Reshaping a minibinder against a fish S100 protein

The starting design is a 75-residue minibinder with three helices, and it rests the second and third against a mostly helical surface of its target, Protein S100 from Percomorphaceae. All structures and binding outcomes here are computed predictions, not experimental measurements.

Target sequence: MGESMLGAMAVLMKNFNKYAGTDGDKGSMSKKELSEMLHKEIPGMVGDKKQLDAFFTGLDGDKDGTVSFNEYIVLVGSLMMMLKEMLDE

Starting binder sequence: SPHLSRRSRRAIARGRRLAERMGGSRALILWIDAFERKLEWALERGEERLAEKYLDDLRVVIEFFANIERRRLAQ

The two are predicted to dock like this:
Amino acid sequence: MGESMLGAMAVLMKNFNKYAGTDGDKGSMSKKELSEMLHKEIPGMVGDKKQLDAFFTGLDGDKDGTVSFNEYIVLVGSLMMMLKEMLDE
Amino acid sequence: SPHLSRRSRRAIARGRRLAERMGGSRALILWIDAFERKLEWALERGEERLAEKYLDDLRVVIEFFANIERRRLAQ
Repeated sequence: MGESMLGAMAVLMKNFNKYAGTDGDKGSMSKKELSEMLHKEIPGMVGDKKQLDAFFTGLDGDKDGTVSFNEYIVLVGSLMMMLKEMLDE
Repeated sequence: SPHLSRRSRRAIARGRRLAERMGGSRALILWIDAFERKLEWALERGEERLAEKYLDDLRVVIEFFANIERRRLAQ
């Protein structure tokens, strides 16, 4: 792998910034922005609207209709844990 | 919890059993815990329609992980 740990973290932050705030609030992702990010960056991982809605609901702890950077990292972390579980055993 | 309906408790229990079958999947446990808190919040306030929505969403998440486990076992 030709990347560094800091480089990987920067990619995650840049990815959030790329999609967050297209609706005017750069500090969070709307459901539409999250959907766009997942389809473009992790195609096939969350396959339909029903799954997306369910994950969005689980992440939206404030019920304000958006996903914060912290909640975005929780999603990424859970996807990473899931991939690790599949590959290790 | 005294605020959880019987249907909610059953769905949570199914999700936890799936997590155990997956070797203690921490990802699935995180999601179940998040939905359990949402269900408790809604039911405490008598928000039955919202609780029903949260329960449906929890089932979708559990099924997502169940499909992953089925694929792993078929290998």

On the binder's second helix, Trp31 lies against target Phe55, Gly58, Leu59, Leu75 and Ser78, while Phe35 and Lys38 meet target Thr57 and Gly58. Along the third helix, Val60, Val61, Phe64 and Ile68 follow a surface running from target Lys50 to Met86. Each candidate makes substitutions in the best binder so far, called the reference.

What happens when Asp56 goes to Glu and Val61 to Ile? The pair is predicted to be helpful and becomes the reference. Neither residue at 56 has a steady target contact. Ile61 meets target Ala54 and Phe55 as valine does, and its extra carbon may fill that space better, though the contacts do not settle the cause.

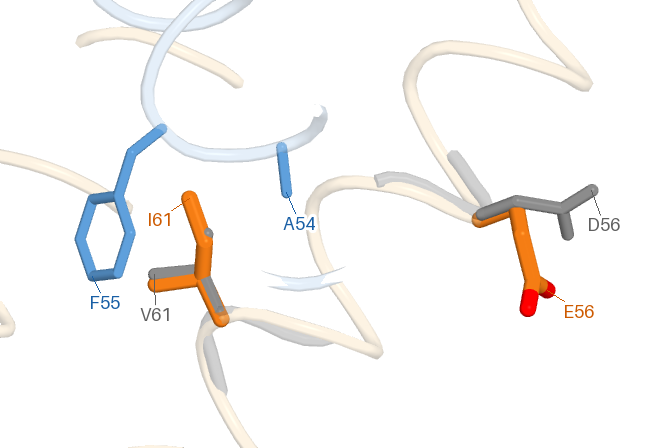
Val61 to Ile and Asp56 to Glu, with old side chains in gray, new ones in orange, and target Ala54 and Phe55 in blue. Throughout, dashed lines are the polar contacts of just the one model drawn; only those that persist from model to model count as bonds in the text.

How about Arg26 to Lys with Phe35 to Val? By the model, this candidate is much less likely to bind. Lys26 gains a backbone hydrogen bond to target Glu85, but Val35 only grazes target Thr57 and Gly58, which the ring had covered. Binder Lys38 and Ile61 also lose some packing, suggesting that the ring supports the surrounding fit.

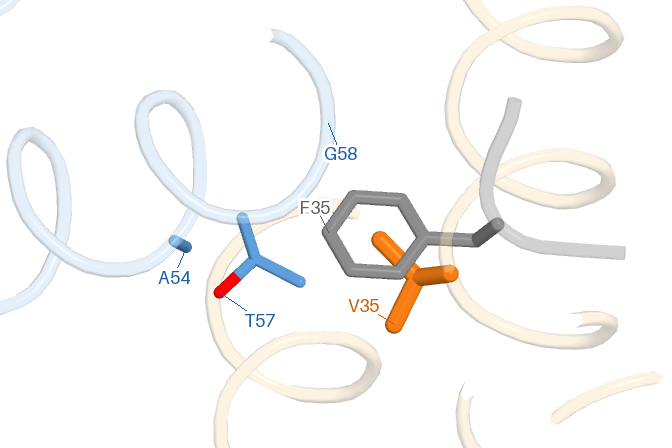
Phe35 to Val beside target Ala54, Thr57 and Gly58.

What do Ala27 to Glu and Trp31 to Val do? They are predicted to be very harmful, and the model cannot place the binder reliably. Valine probably cannot replace tryptophan's broad surface, and it has no side-chain donor for the hydrogen bond to target Ser78. Glutamate also brings bulk and charge where alanine nestled against target Ser78 and Met81.

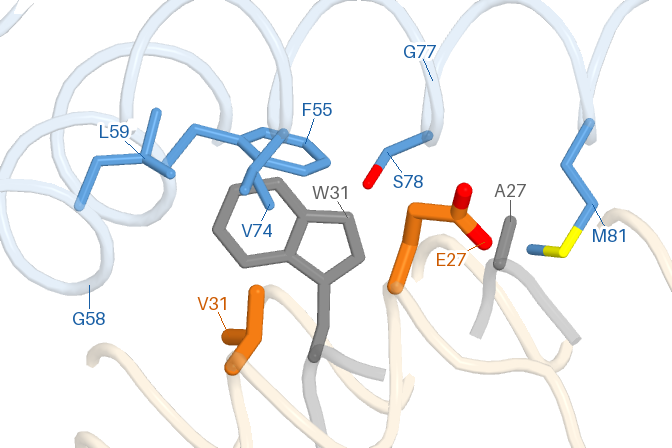
Trp31 to Val and Ala27 to Glu, with target Phe55, Leu59, Ser78 and Met81.

And Val60 to Asp with Phe64 to Tyr? Modelled binding becomes far less likely. Of valine's target partners, Lys50, Gln51 and Ala54, Asp60 keeps only Lys50. The reference's Phe64 sits among target Met45, Val46, Gln51, Phe55 and Met82; tyrosine trades Val46 for Gly47 and hydrogen bonds to the Met45 backbone. That bond may not repay the lost packing and the cost of burying polar groups.

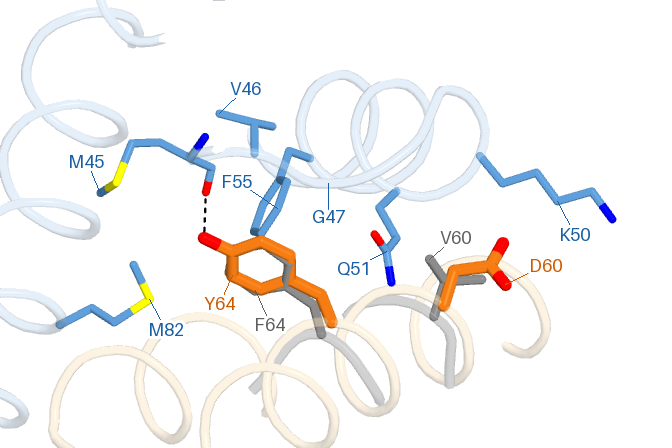
Phe64 to Tyr and Val60 to Asp among target Met45, Val46, Gly47, Lys50 and Gln51.

What if Val60 goes to Ala and Phe64 to Leu? The prediction is strongly harmful. Ala60 no longer reaches target Ala54, and Leu64 loses target Met45 and Val46. Both remain nonpolar, so size and shape seem to matter as well as greasiness.

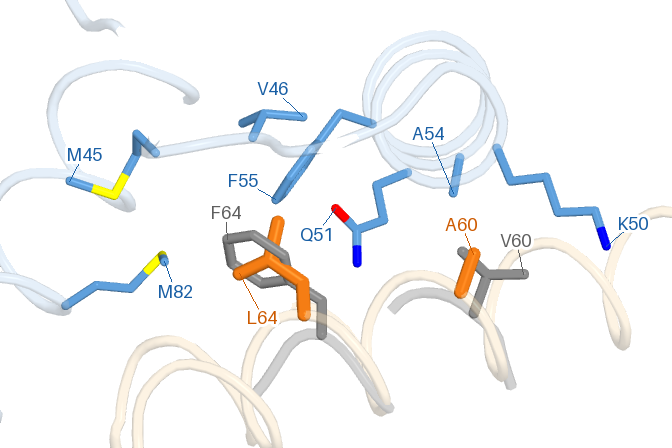
Phe64 to Leu and Val60 to Ala, with target Met45, Val46, Ala54 and Phe55.

How does Phe64 to Glu fare alongside Arg72 to Ala? The model finds this candidate much less likely to bind and offers no dependable arrangement. Arg72 has no steady target contact in the reference, so the likelier problem is a charge in the mostly hydrophobic pocket around binder position 64.

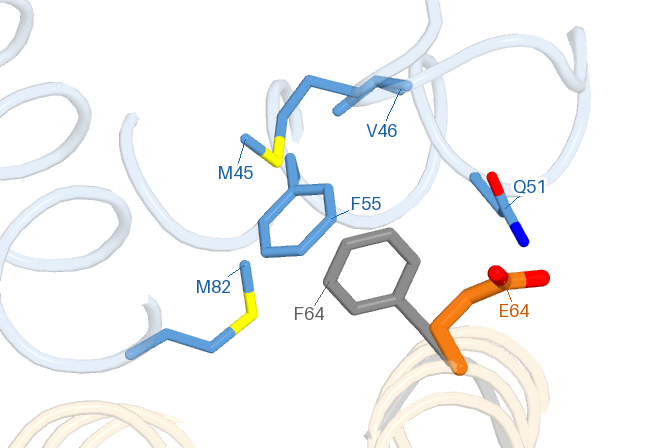
Phe64 to Glu, overlaid on the reference's pose, with target Met45, Val46, Phe55 and Met82.

What about Lys53 to Thr and Arg72 to Gln? These substitutions are predicted to be very harmful, leaving the binder's position uncertain. Lys53 hydrogen bonds to target Thr57, which a short threonine may not reach, but that alone hardly explains so large an effect.

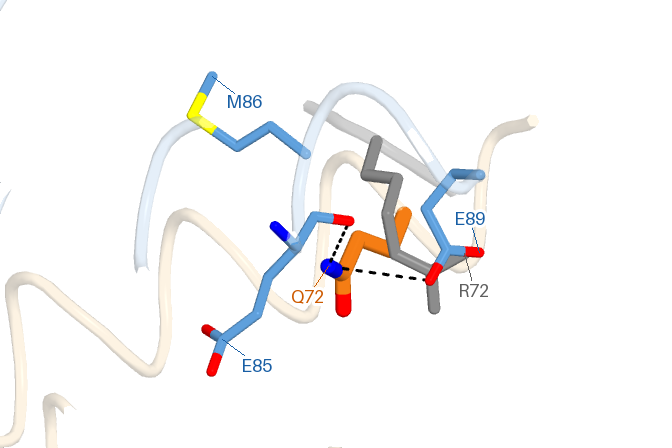
Arg72 to Gln near target Glu85, Met86 and Glu89.

What follows from Arg26 to Asp and Ala34 to Lys? This candidate is more likely to bind, by the model, and becomes the reference. Where Arg26 brushed target Met81, Asp26 uses its backbone to hydrogen bond with target Glu85. Lys26 makes that bond too, so it is not specific to aspartate. Lys34 keeps alanine's faint contact with target Gly58 and adds another with Val74. Either substitution could contribute.

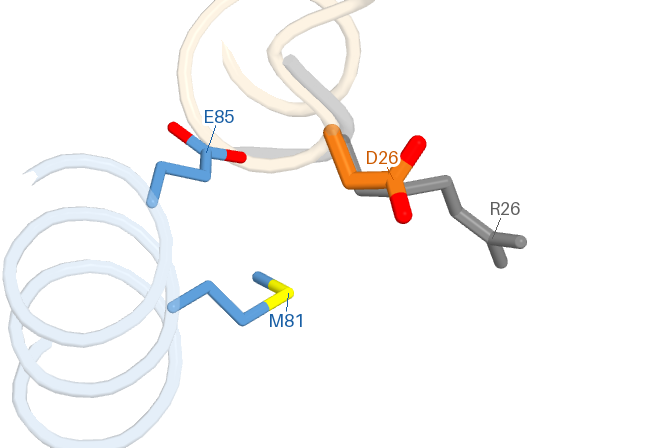
Arg26 to Asp beside target Met81 and Glu85.

How do Val60 to Arg and Arg72 to Ala compare? They are predicted to do considerable harm. Arg60 gains a backbone hydrogen bond to target Gln51, but gives up packing there and at Ala54, and its positive charge probably repels nearby target Lys50. Ala72 loses light contacts with target Met86 and Glu89, and binder Asp57 loses its hydrogen bond to target Thr57.

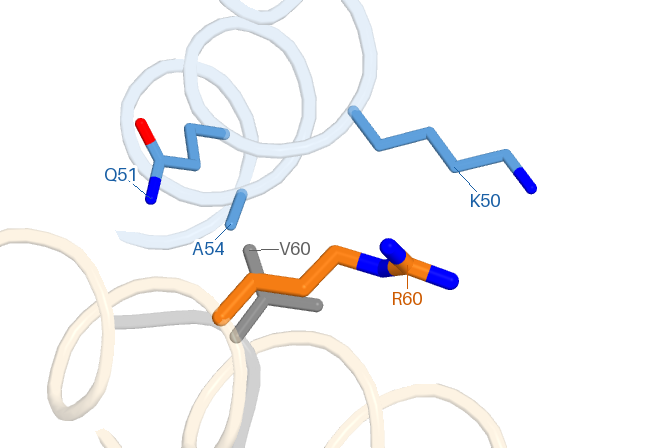
Val60 to Arg with target Lys50, Gln51 and Ala54.

Suppose Lys34 goes to Tyr and Ile61 to Asp? Binding is far less likely in the model, which settles on no clear placement. Aspartate would put a charge against nonpolar target Ala54 and Phe55, where isoleucine fits. Tyrosine might also crowd target Gly58.

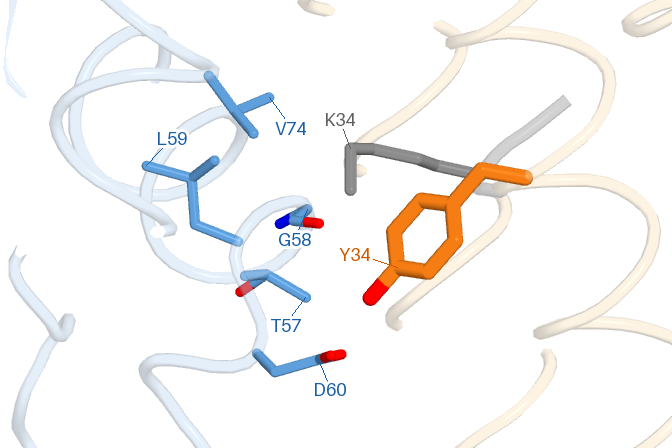
Lys34 to Tyr, overlaid on the reference's pose, near target Gly58, Asp60 and Val74.

What comes of Phe35 to Leu with Lys38 to Leu? The pair is predicted to be highly harmful, with no trustworthy complex to inspect. In the reference, Lys38 forms a salt bridge with target Asp60 and a hydrogen bond to the Thr57 backbone. A leucine side chain can make neither, and at 35 it lacks the flat face that suits target Gly58.

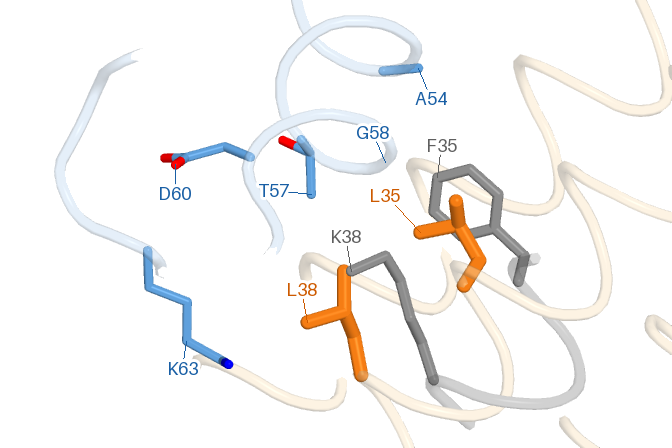
Lys38 to Leu and Phe35 to Leu, with target Thr57, Gly58, Asp60 and Lys63.

And if Lys38 to Leu comes with Trp31 to Leu? The model rates this candidate much less likely to bind. Leu31 still meets target Phe55, Gly58 and Leu59, but loses Leu75 and Ser78, hydrogen bond included. Leu38 merely skims target Thr57 and Lys63. Both positions give up polar links and packing, which plausibly accounts for the decline.

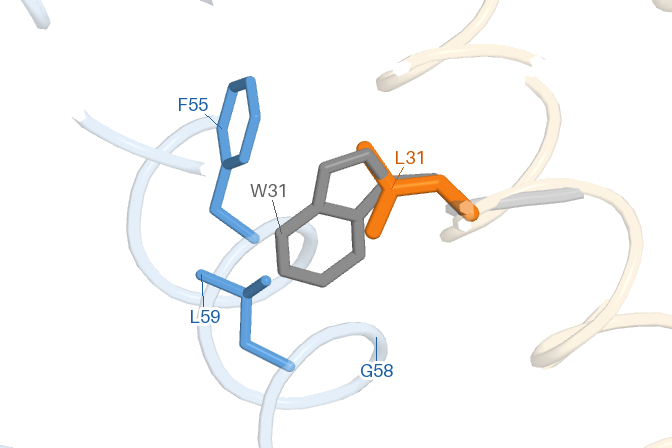
Trp31 to Leu, with the old binder overlaid on the new pose, beside target Phe55, Gly58 and Leu59.

What does returning Lys34 to Ala and Glu56 to Asp do? It is predicted to be very harmful. Ala34 loses only a faint contact with target Val74, and position 56 has no steady target partner either way. The contacts do not explain this, although both reversions could affect the binder's own structure or its electrostatics.

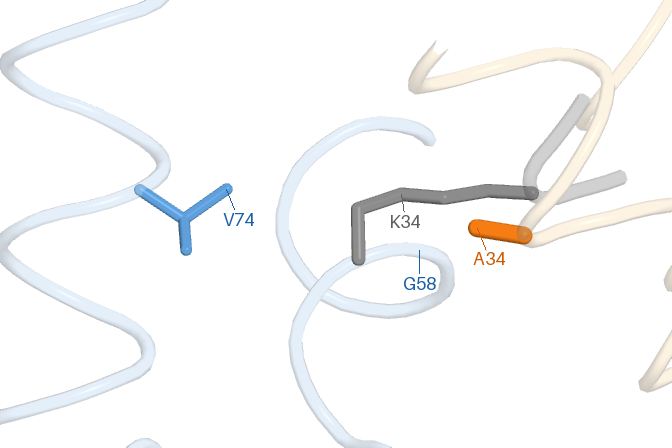
Lys34 to Ala near target Gly58 and Val74.

How about Val60 to Thr with Ile68 to Met? The prediction is helpful, and this candidate becomes the reference. Threonine, branched like valine, keeps target Lys50, Gln51 and Ala54, and its hydroxyl may suit that partly polar patch. Flexible Met68 keeps isoleucine's contacts with target Met82 and Met86. Binder Phe64 now also reaches target Leu79, hinting at a closer fit.

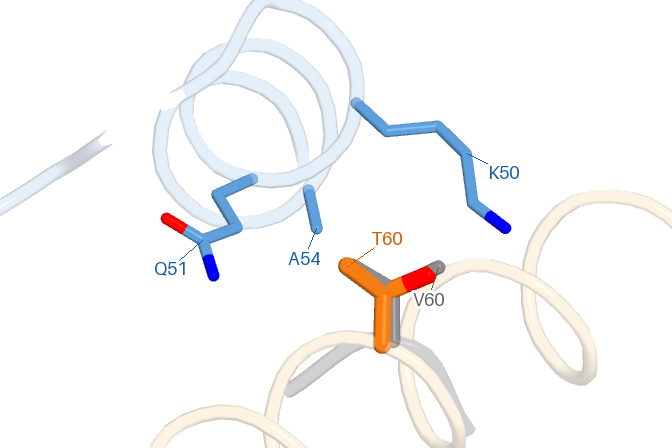
Val60 to Thr with target Lys50, Gln51 and Ala54.

What is the effect of Ala11 to Val and Ile32 to Val? They are predicted to be harmless but bring no clear gain, so the reference stays. Neither position holds a steady target contact before or after, though binder Phe64 slips away from target Leu79.

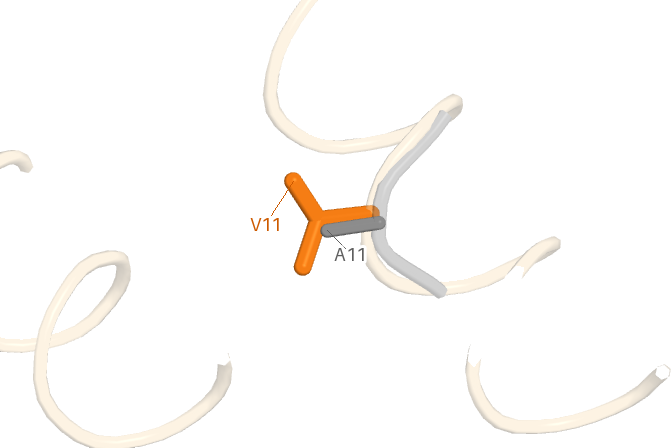
Ala11 to Val, with no target residue near enough to draw.

Where do Ala27 to Ile and Phe64 to Lys lead? The candidate is far less likely to bind, by the model, and its placement is unresolved. Lysine would carry charge into the pocket lined by target Met45, Phe55 and Met82, while isoleucine may be too bulky beside target Ser78 and Met81.

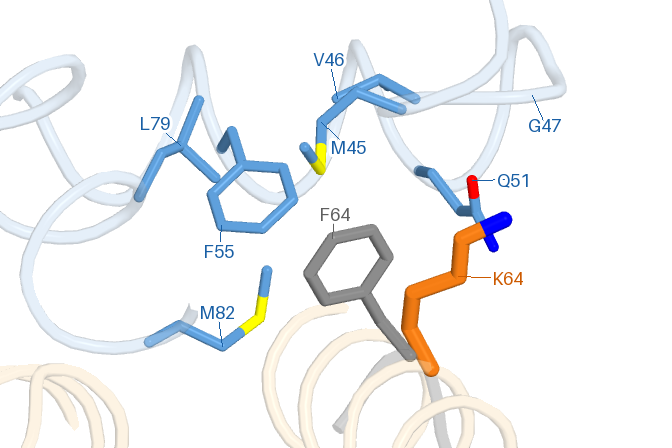
Phe64 to Lys, overlaid on the reference's pose, among target Met45, Val46, Phe55, Leu79 and Met82.

What about Ile61 to Val with Phe64 to Ser? The predicted effect is strongly harmful. Val61 retains target Ala54 and Phe55, but Ser64 exchanges all the ring's packing for a hydrogen bond to target Gln51, probably leaving the pocket underfilled. Binder Asp26 also loses its backbone bond to target Glu85.

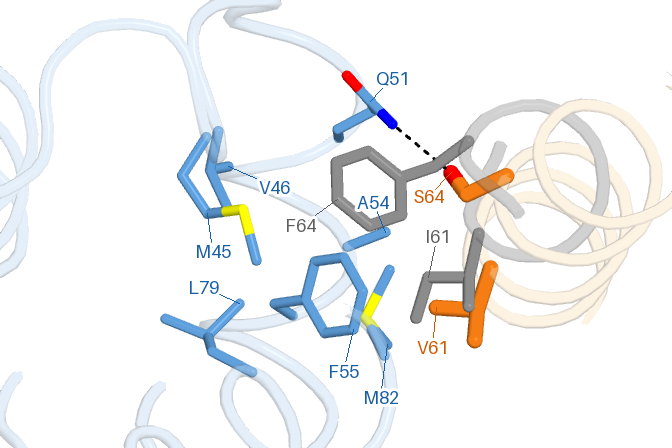
Phe64 to Ser and Ile61 to Val, with target Gln51, Ala54, Phe55 and Met82.

The best design overall carries Arg26 to Asp, Ala34 to Lys, Asp56 to Glu, Val60 to Thr, Val61 to Ile and Ile68 to Met. By the model, it is far more likely to bind than the starting design, and its interface is predicted with confidence.

Final binder sequence: SPHLSRRSRRAIARGRRLAERMGGSDALILWIDKFERKLEWALERGEERLAEKYLEDLRTIIEFFANMERRRLAQ

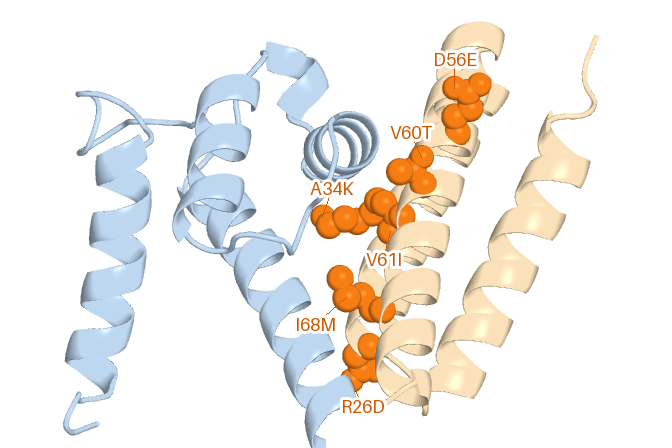
The whole final complex, with the target in pale blue, the binder in pale orange and side chains that differ from the start as orange spheres.

Because substitutions come in pairs, preferences at single positions are inferences. The predictions favor aromatic anchors on the binder: Trp31 spanning target Phe55 to Ser78, Phe35 over target Thr57 and Gly58, and Phe64 in the pocket around target Met45, Phe55 and Met82. Around these, they favor a small Ala27, hydrophobic Ile61 and Met68, a compact, uncharged, branched residue such as threonine at 60, and lysines at 38 and 53 that pair with target Asp60 and Asp53. Binder Asp26, Lys34 and Glu56 belong to the favored combination too, for less obvious reasons. They argue against shrinking the aromatic anchors, replacing those lysines, or putting charge at binder positions 60, 61 and 64.